The target is a putative snRNP Sm-like protein from Archaea.

Target sequence: MSSEIHKILDVCVNKKILIKLRNQTIIRGNLQTFDQHMNLVLTKAEDITEEKPKNLDRIILRGDNILIISLPEK

Starting nanobody (VHH), numbered sequentially along the chain: QLQLVESGGGLVQAGGSLRLSCTASGFKDVMGWFRQGPGKEREFVASILESLGVTYYADSVKGRFTISRDNAKNTLYLQMNSLKSEDTAVYYCATGDFVIDLQRGELIMDYWGKGTRVTVSS

Here is the predicted structure of the unmutated complex.
């Protein structure tokens, strides 16, 4: 199944996505690109773990820290 | 409680075609087909991701299988052409929200049908 995840992520490129990390941090941002290890580059990223979002701009998330990828509600 | 019922499975000769149907009380954002062959783990076959307007297929079935939906009938289809013996499996319809579990490398499906058996004879 893991090979199909790359195809699924490809359709999310240039879309806003929601990411939950192992440390329970919740990030949302525009998926710019990803690699074969599921490292993600996000633009206009925000840490929304707390009520007031923190702007992170462009970040790289390592695949081994990511638990969940989903679509934000709005 | 969503209920999914597959139909259309059966015995077919290699090279033949079969159309599976999945009637549901409703579908969530992701809807698709999975299969489990004898002694194997369940594997992804095809899906529709409605919010993004795309379909995608496992490499093993690309070009041979077609997923489609009839919204008026709450029915999901899998057209299977050029069947091979390795396509023998129980085929499951499933639906859920768009959620990827990266540790397992798979989409999370919330609701599953009971399956329909497809046997491809040589």

All structures and all shifts in binding described here are computed predictions, and none has been checked by experiment.

## Round 1: Y56F and I100L

Changing the binder by Y56F and I100L gives a design that ranks better than the start and becomes the current lead. Y56 rests against I8 of the target helix, while F56, without the hydroxyl, also reaches target K7 and V11. Position 100 keeps its backbone hydrogen bond to I69 on a target strand, and leucine extends its packing from target I5 to I8 and I69. Binder L102 also gains contact with target I5. Broader hydrophobic contact may explain the gain, but this round cannot assign it to either change.

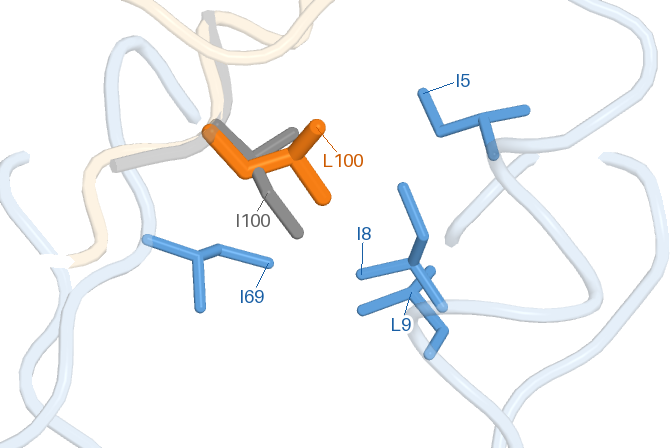
I100L, with the old side chain in gray, the new one in orange and target I5, I8, L9 and I69 in blue. Only one of the repeated predictions is pictured each time, with dashes for its possible hydrogen bonds; some don't hold up in repeat predictions, and the text doesn't count them.

## Round 2: F56M and L107I

With F56M and L107I, the design ranks about the same as the current lead, so neither is kept. The flexible methionine holds on to target I8 but trades K7 and V11 for E4, and I107 only grazes the target I8 that leucine lay against. Binder D59 loses its salt bridge to target K7, and binder L52 takes over from F98 at target C12. These rearrangements have no clear net effect.

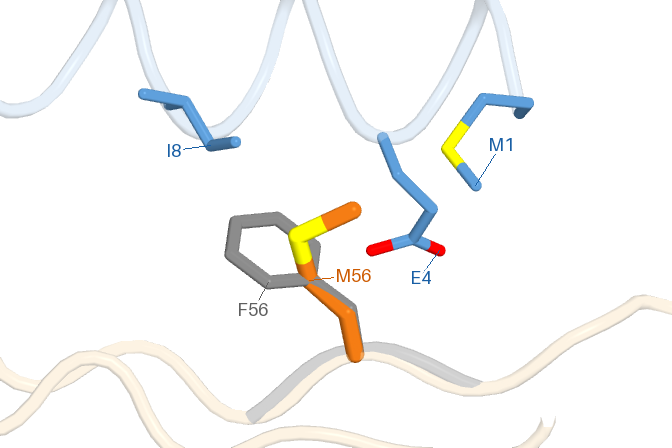
F56M near target M1, E4 and I8, with the old binder laid onto the new pose.

## Round 3: F56Y and Q103R

F56Y and Q103R together come out behind in the prediction and are dropped. Tyrosine stays against target K7 and I8 but loses V11. R103 lies on target L67, as glutamine did, while bringing a positive charge close to target R22. Either lost packing or charge repulsion could be responsible.

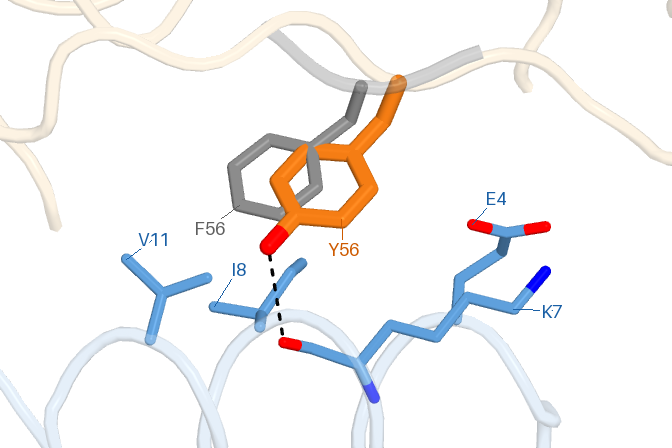
F56Y beside target E4, K7, I8 and V11.

## Round 4: Q103R

On its own, Q103R ranks about level with the current lead and is not kept. The arginine again touches target L67 and sits near R22, and binder V99 gains contact with target I68. The like charge appears tolerable, which points to F56Y as the likelier cause of the setback in round 3.

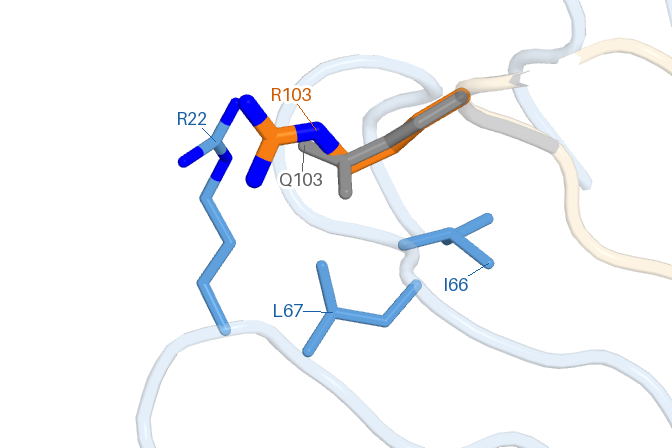
Q103R beside target R22, I66 and L67.

## Round 5: F98L and D101K

The pair F98L and D101K ranks far worse and is discarded. In the current lead, the F98 ring spans target I8 and C12 on the helix as well as S70 and L71, whereas D101 only brushes target L67. The variant cannot be placed reliably on the target, so its contacts are unknown. Losing a ring that bridges helix and strand is a plausible cause, though the charge reversal at 101 may also matter.

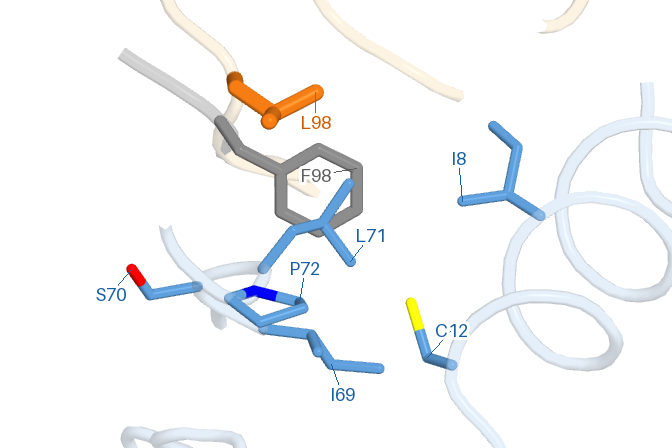
F98L among target I8, C12, S70 and L71.

## Round 6: V99W

V99W is expected to reduce affinity sharply, and valine stays. V99 makes only glancing contact with target I68, I69 and S70, and the tryptophan variant yields no trustworthy binding geometry. The bulky indole may not fit beside the target strand. Light contact does not necessarily mean there is room to grow.

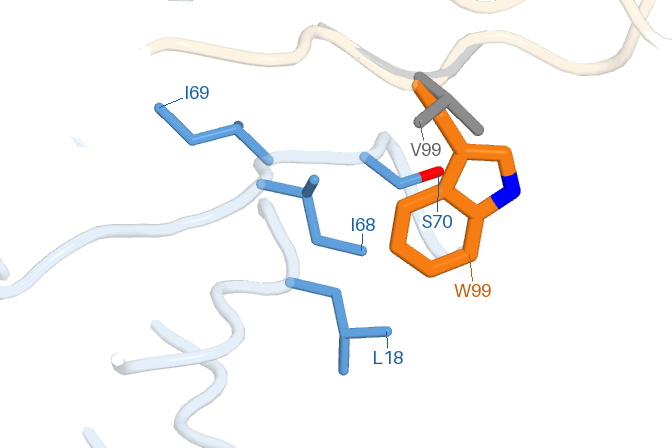
V99W near target L18, I68, I69 and S70.

## Round 7: L100I

The reversion L100I leaves the ranking essentially unchanged, and the current lead keeps leucine. Isoleucine preserves the backbone hydrogen bond to target I69 and the contact with I5, but gives up packing against I8 and I69. Binder L102 also loses target I5. These extra contacts seem to matter little, suggesting that Y56F supplies most of the gain in round 1.

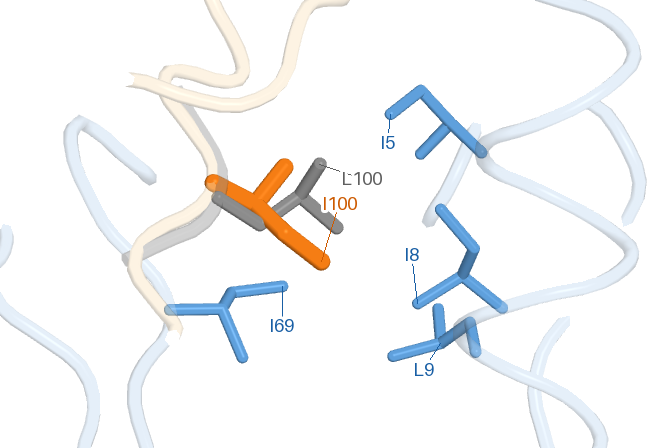
L100I among target I5, I8, L9 and I69.

## Round 8: S51G and F98Y

Combining S51G with F98Y comes out about even, so the current lead stands. Glycine gives up serine's faint contact with target L71. Y98 still lies against target I8, C12 and L71, exchanges S70 for V11, and forms hydrogen bonds with the backbones of I8 and L71. The binder shifts, and its L52 and V54 lose target V11. The gains and losses may offset one another.

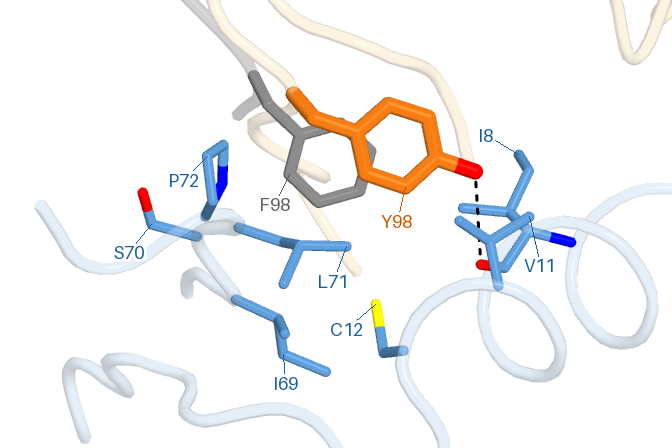
F98Y among target I8, V11, C12, S70 and L71.

## Round 9: Q103M

Q103M makes no appreciable difference to predicted affinity and is not adopted. Methionine leans on target L67 just as glutamine does. With arginine also tolerated, this position seems to accept long, flexible side chains of quite different polarity.

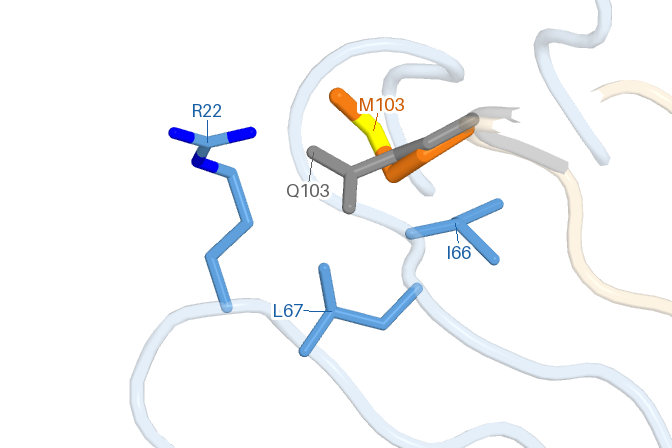
Q103M beside target R22, I66 and L67.

## Round 10: L100G

L100G falls far behind in the prediction and is rejected. Leucine sits among target I5, I8 and I69, while the glycine variant has no dependable model of the complex. Removing the side chain probably empties a hydrophobic site, and it may also loosen the backbone that pairs with the target strand.

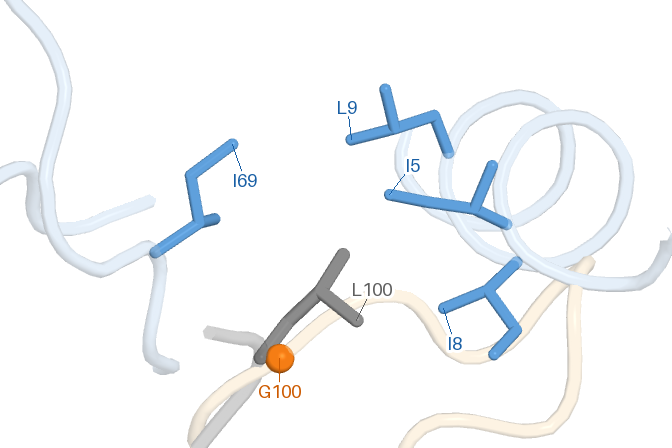
L100G near target I5, I8, L9 and I69, with the variant laid onto the earlier design's pose.

## Round 11: S51R

S51R is expected to enhance affinity and joins the current lead. Serine scarcely reaches target L71. Arginine lies along L71 and K74 in the target's C-terminal loop and forms a hydrogen bond to the P72 backbone. Its length and hydrogen-bond donors appear to suit this loop, despite the positive charge on target K74.

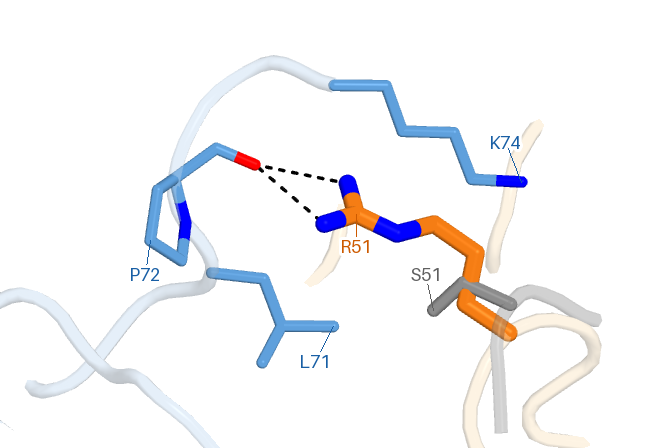
S51R beside target L71, P72 and K74.

## Round 12: L100V

With L100V the design ranks worse, so leucine remains. Valine retains target I5 and the backbone bond to I69 but no longer packs against I8 or I69, and binder E106 loses target M1. Isoleucine has the same partners as valine without a penalty, so those contacts alone do not explain the result. The smaller valine may fill the site less completely.

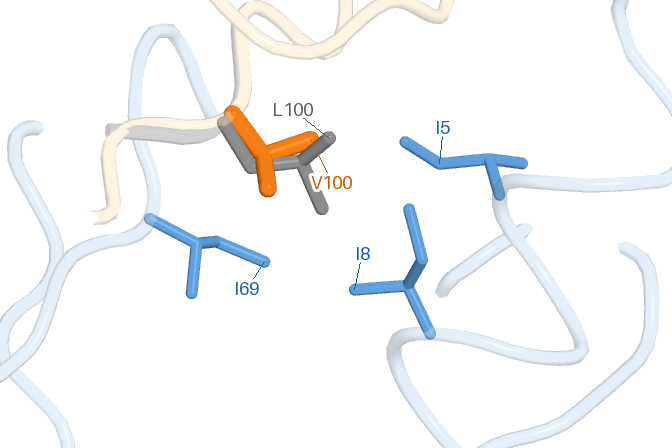
L100V among target I5, I8 and I69.

## Round 13: L49F

L49F comes out ahead in the prediction and is carried forward. Leucine only skims target I8, whereas phenylalanine settles against it, and binder L107 loses its own contact there. The larger ring probably covers this hydrophobic part of the helix more effectively.

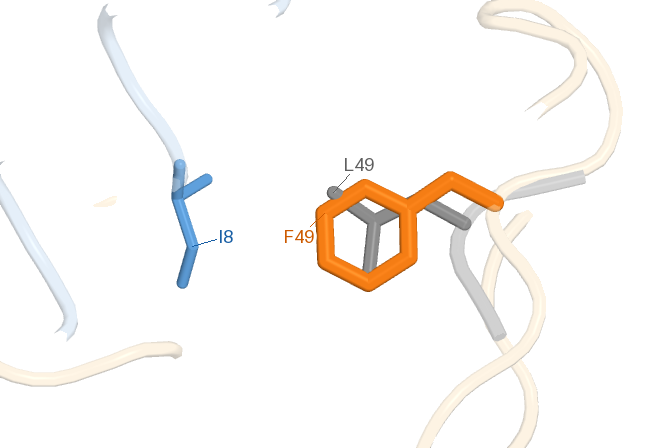
L49F beside target I8.

## Round 14: F49R

F49R ranks far worse than the current lead, which keeps phenylalanine. Arginine leaves target I8 for V11 and brings its charge near target K15. Binder R51 loses its hold on target L71 and P72, and binder L52 loses target K15. New polar contacts, including a salt bridge from binder K62 to target E4, do not rescue the design. Lost hydrophobic packing and charge repulsion are both likely contributors.

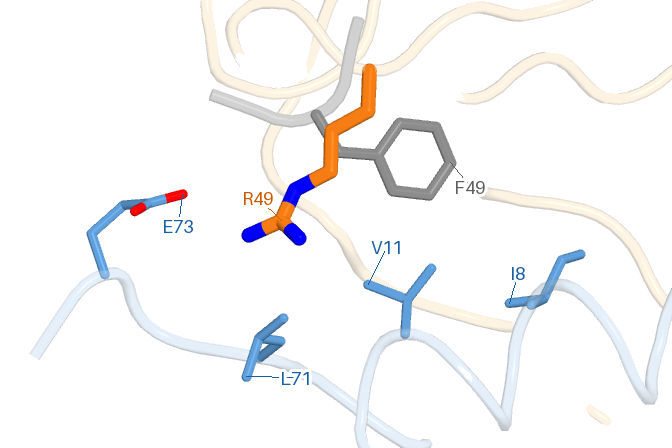
F49R near target I8, V11, L71 and E73.

## Round 15: L100F and Q103Y

Together, L100F and Q103Y are expected to reduce affinity, and both are dropped. F100 keeps target I5 and the backbone bond to I69 but exchanges I8 for M1. In the current lead, Q103 rests on target L67 and forms hydrogen bonds to R22 and the I66 backbone, while Y103 hardly engages the target. The salt bridge from binder D59 to target K7 also disappears. Either ring may fit poorly, and their effects cannot be separated.

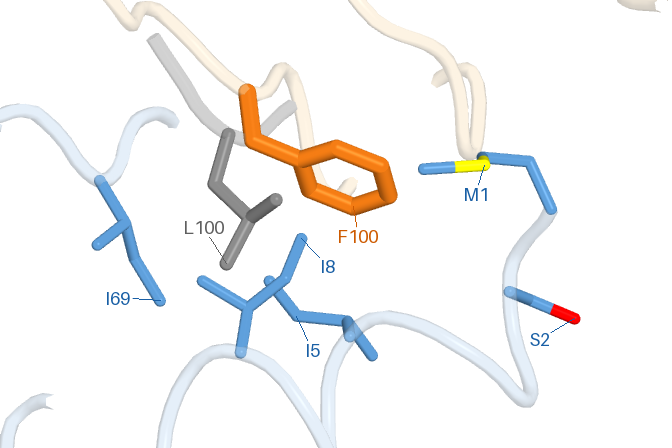
L100F among target M1, S2, I5, I8 and I69.

## Round 16: L102E

L102E comes out far behind and is not retained. Leucine nestles among target I5, M38, I66 and I69. Glutamate preserves the backbone hydrogen bond to target L67 but loses I5 and I69, and binder Q103 lets go of target I66 and L67. Burying a carboxylate in this nonpolar patch probably costs too much, even with the backbone still paired.

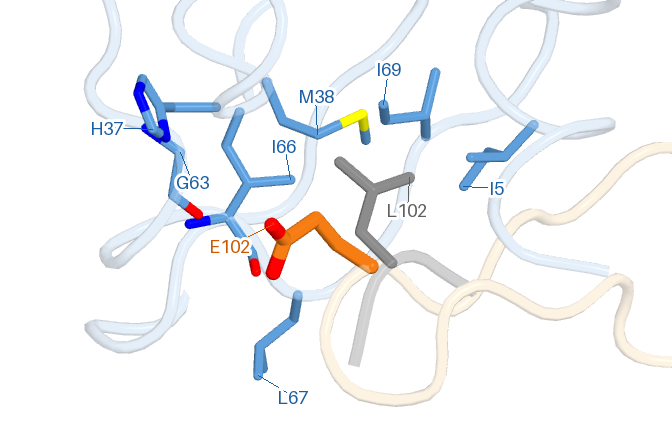
L102E among target I5, M38, I66, L67 and I69.

## Round 17: F56Y

Tested alone, F56Y ranks worse, and the current lead is unchanged. Both rings contact target K7 and I8, and tyrosine adds a hydrogen bond to target E4. Elsewhere some packing is gained, but binder Q103 loses its hydrogen bonds to target R22 and I66. The contacts at 56 do not explain the decline, although the new bond may fail to repay the cost of taking the hydroxyl out of water. The result agrees with rounds 1 and 3.

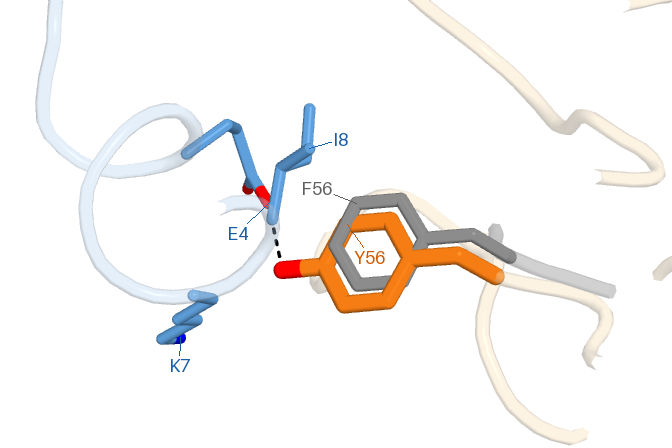
F56Y beside target E4, K7 and I8.

## Round 18: V54S and G105D

V54S and G105D come out ahead in the prediction, and both enter the current lead. Serine maintains valine's contact with target V11. G105 only brushes the target's N-terminus, whereas D105 sits against target M1 and S2 and forms a hydrogen bond to the S2 backbone. This added anchor is a plausible explanation, but neither change is tested alone.

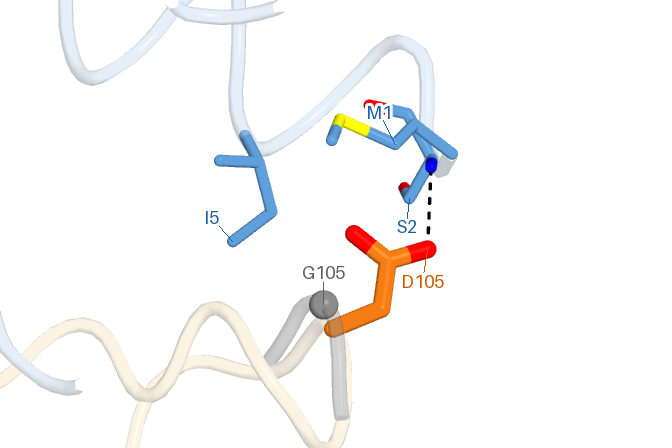
G105D beside target M1, S2 and I5.

## The resulting design

The best design overall carries L49F, S51R, V54S, Y56F, I100L and G105D. It ranks far better than the start, and its interface is predicted with confidence.

Final sequence: QLQLVESGGGLVQAGGSLRLSCTASGFKDVMGWFRQGPGKEREFVASIFERLGSTFYADSVKGRFTISRDNAKNTLYLQMNSLKSEDTAVYYCATGDFVLDLQRDELIMDYWGKGTRVTVSS

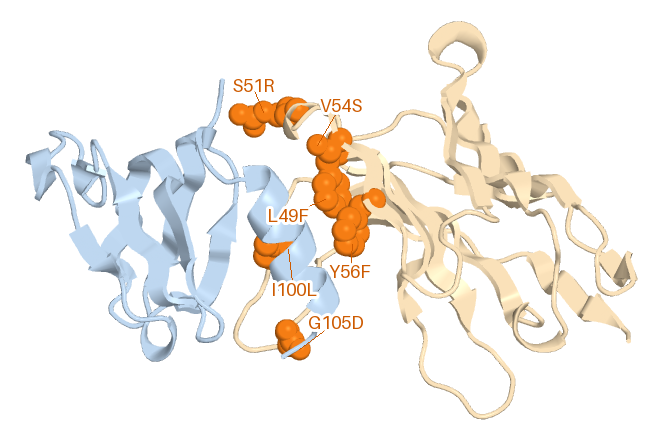
The whole final complex, with the target in pale blue, the binder in pale orange and the side chains that differ from the start as orange spheres.

## What this target wants from a binder

The predictions favor hydrophobic cover for the target helix around I5, I8 and V11, together with backbone pairing to the strand at target L67 and I69. Binder positions 100 and 102 make those backbone bonds while supplying nonpolar side chains: leucine or isoleucine at 100, and leucine at 102. Phenylalanine is favored at binder positions 49 and 56, against target I8, and an aromatic ring at 98 seems worth preserving, though it is only varied alongside other changes.

At the edges, the predictions favor polar side chains that reach the target backbone, namely arginine at binder position 51 and possibly aspartate at 105. Position 103 tolerates glutamine, methionine or arginine.

The changes to avoid in the binder, according to these predictions, are arginine at 49 or glutamate at 102, which put charge on hydrophobic surfaces, along with valine or glycine at 100, tryptophan at 99 and tyrosine at 56.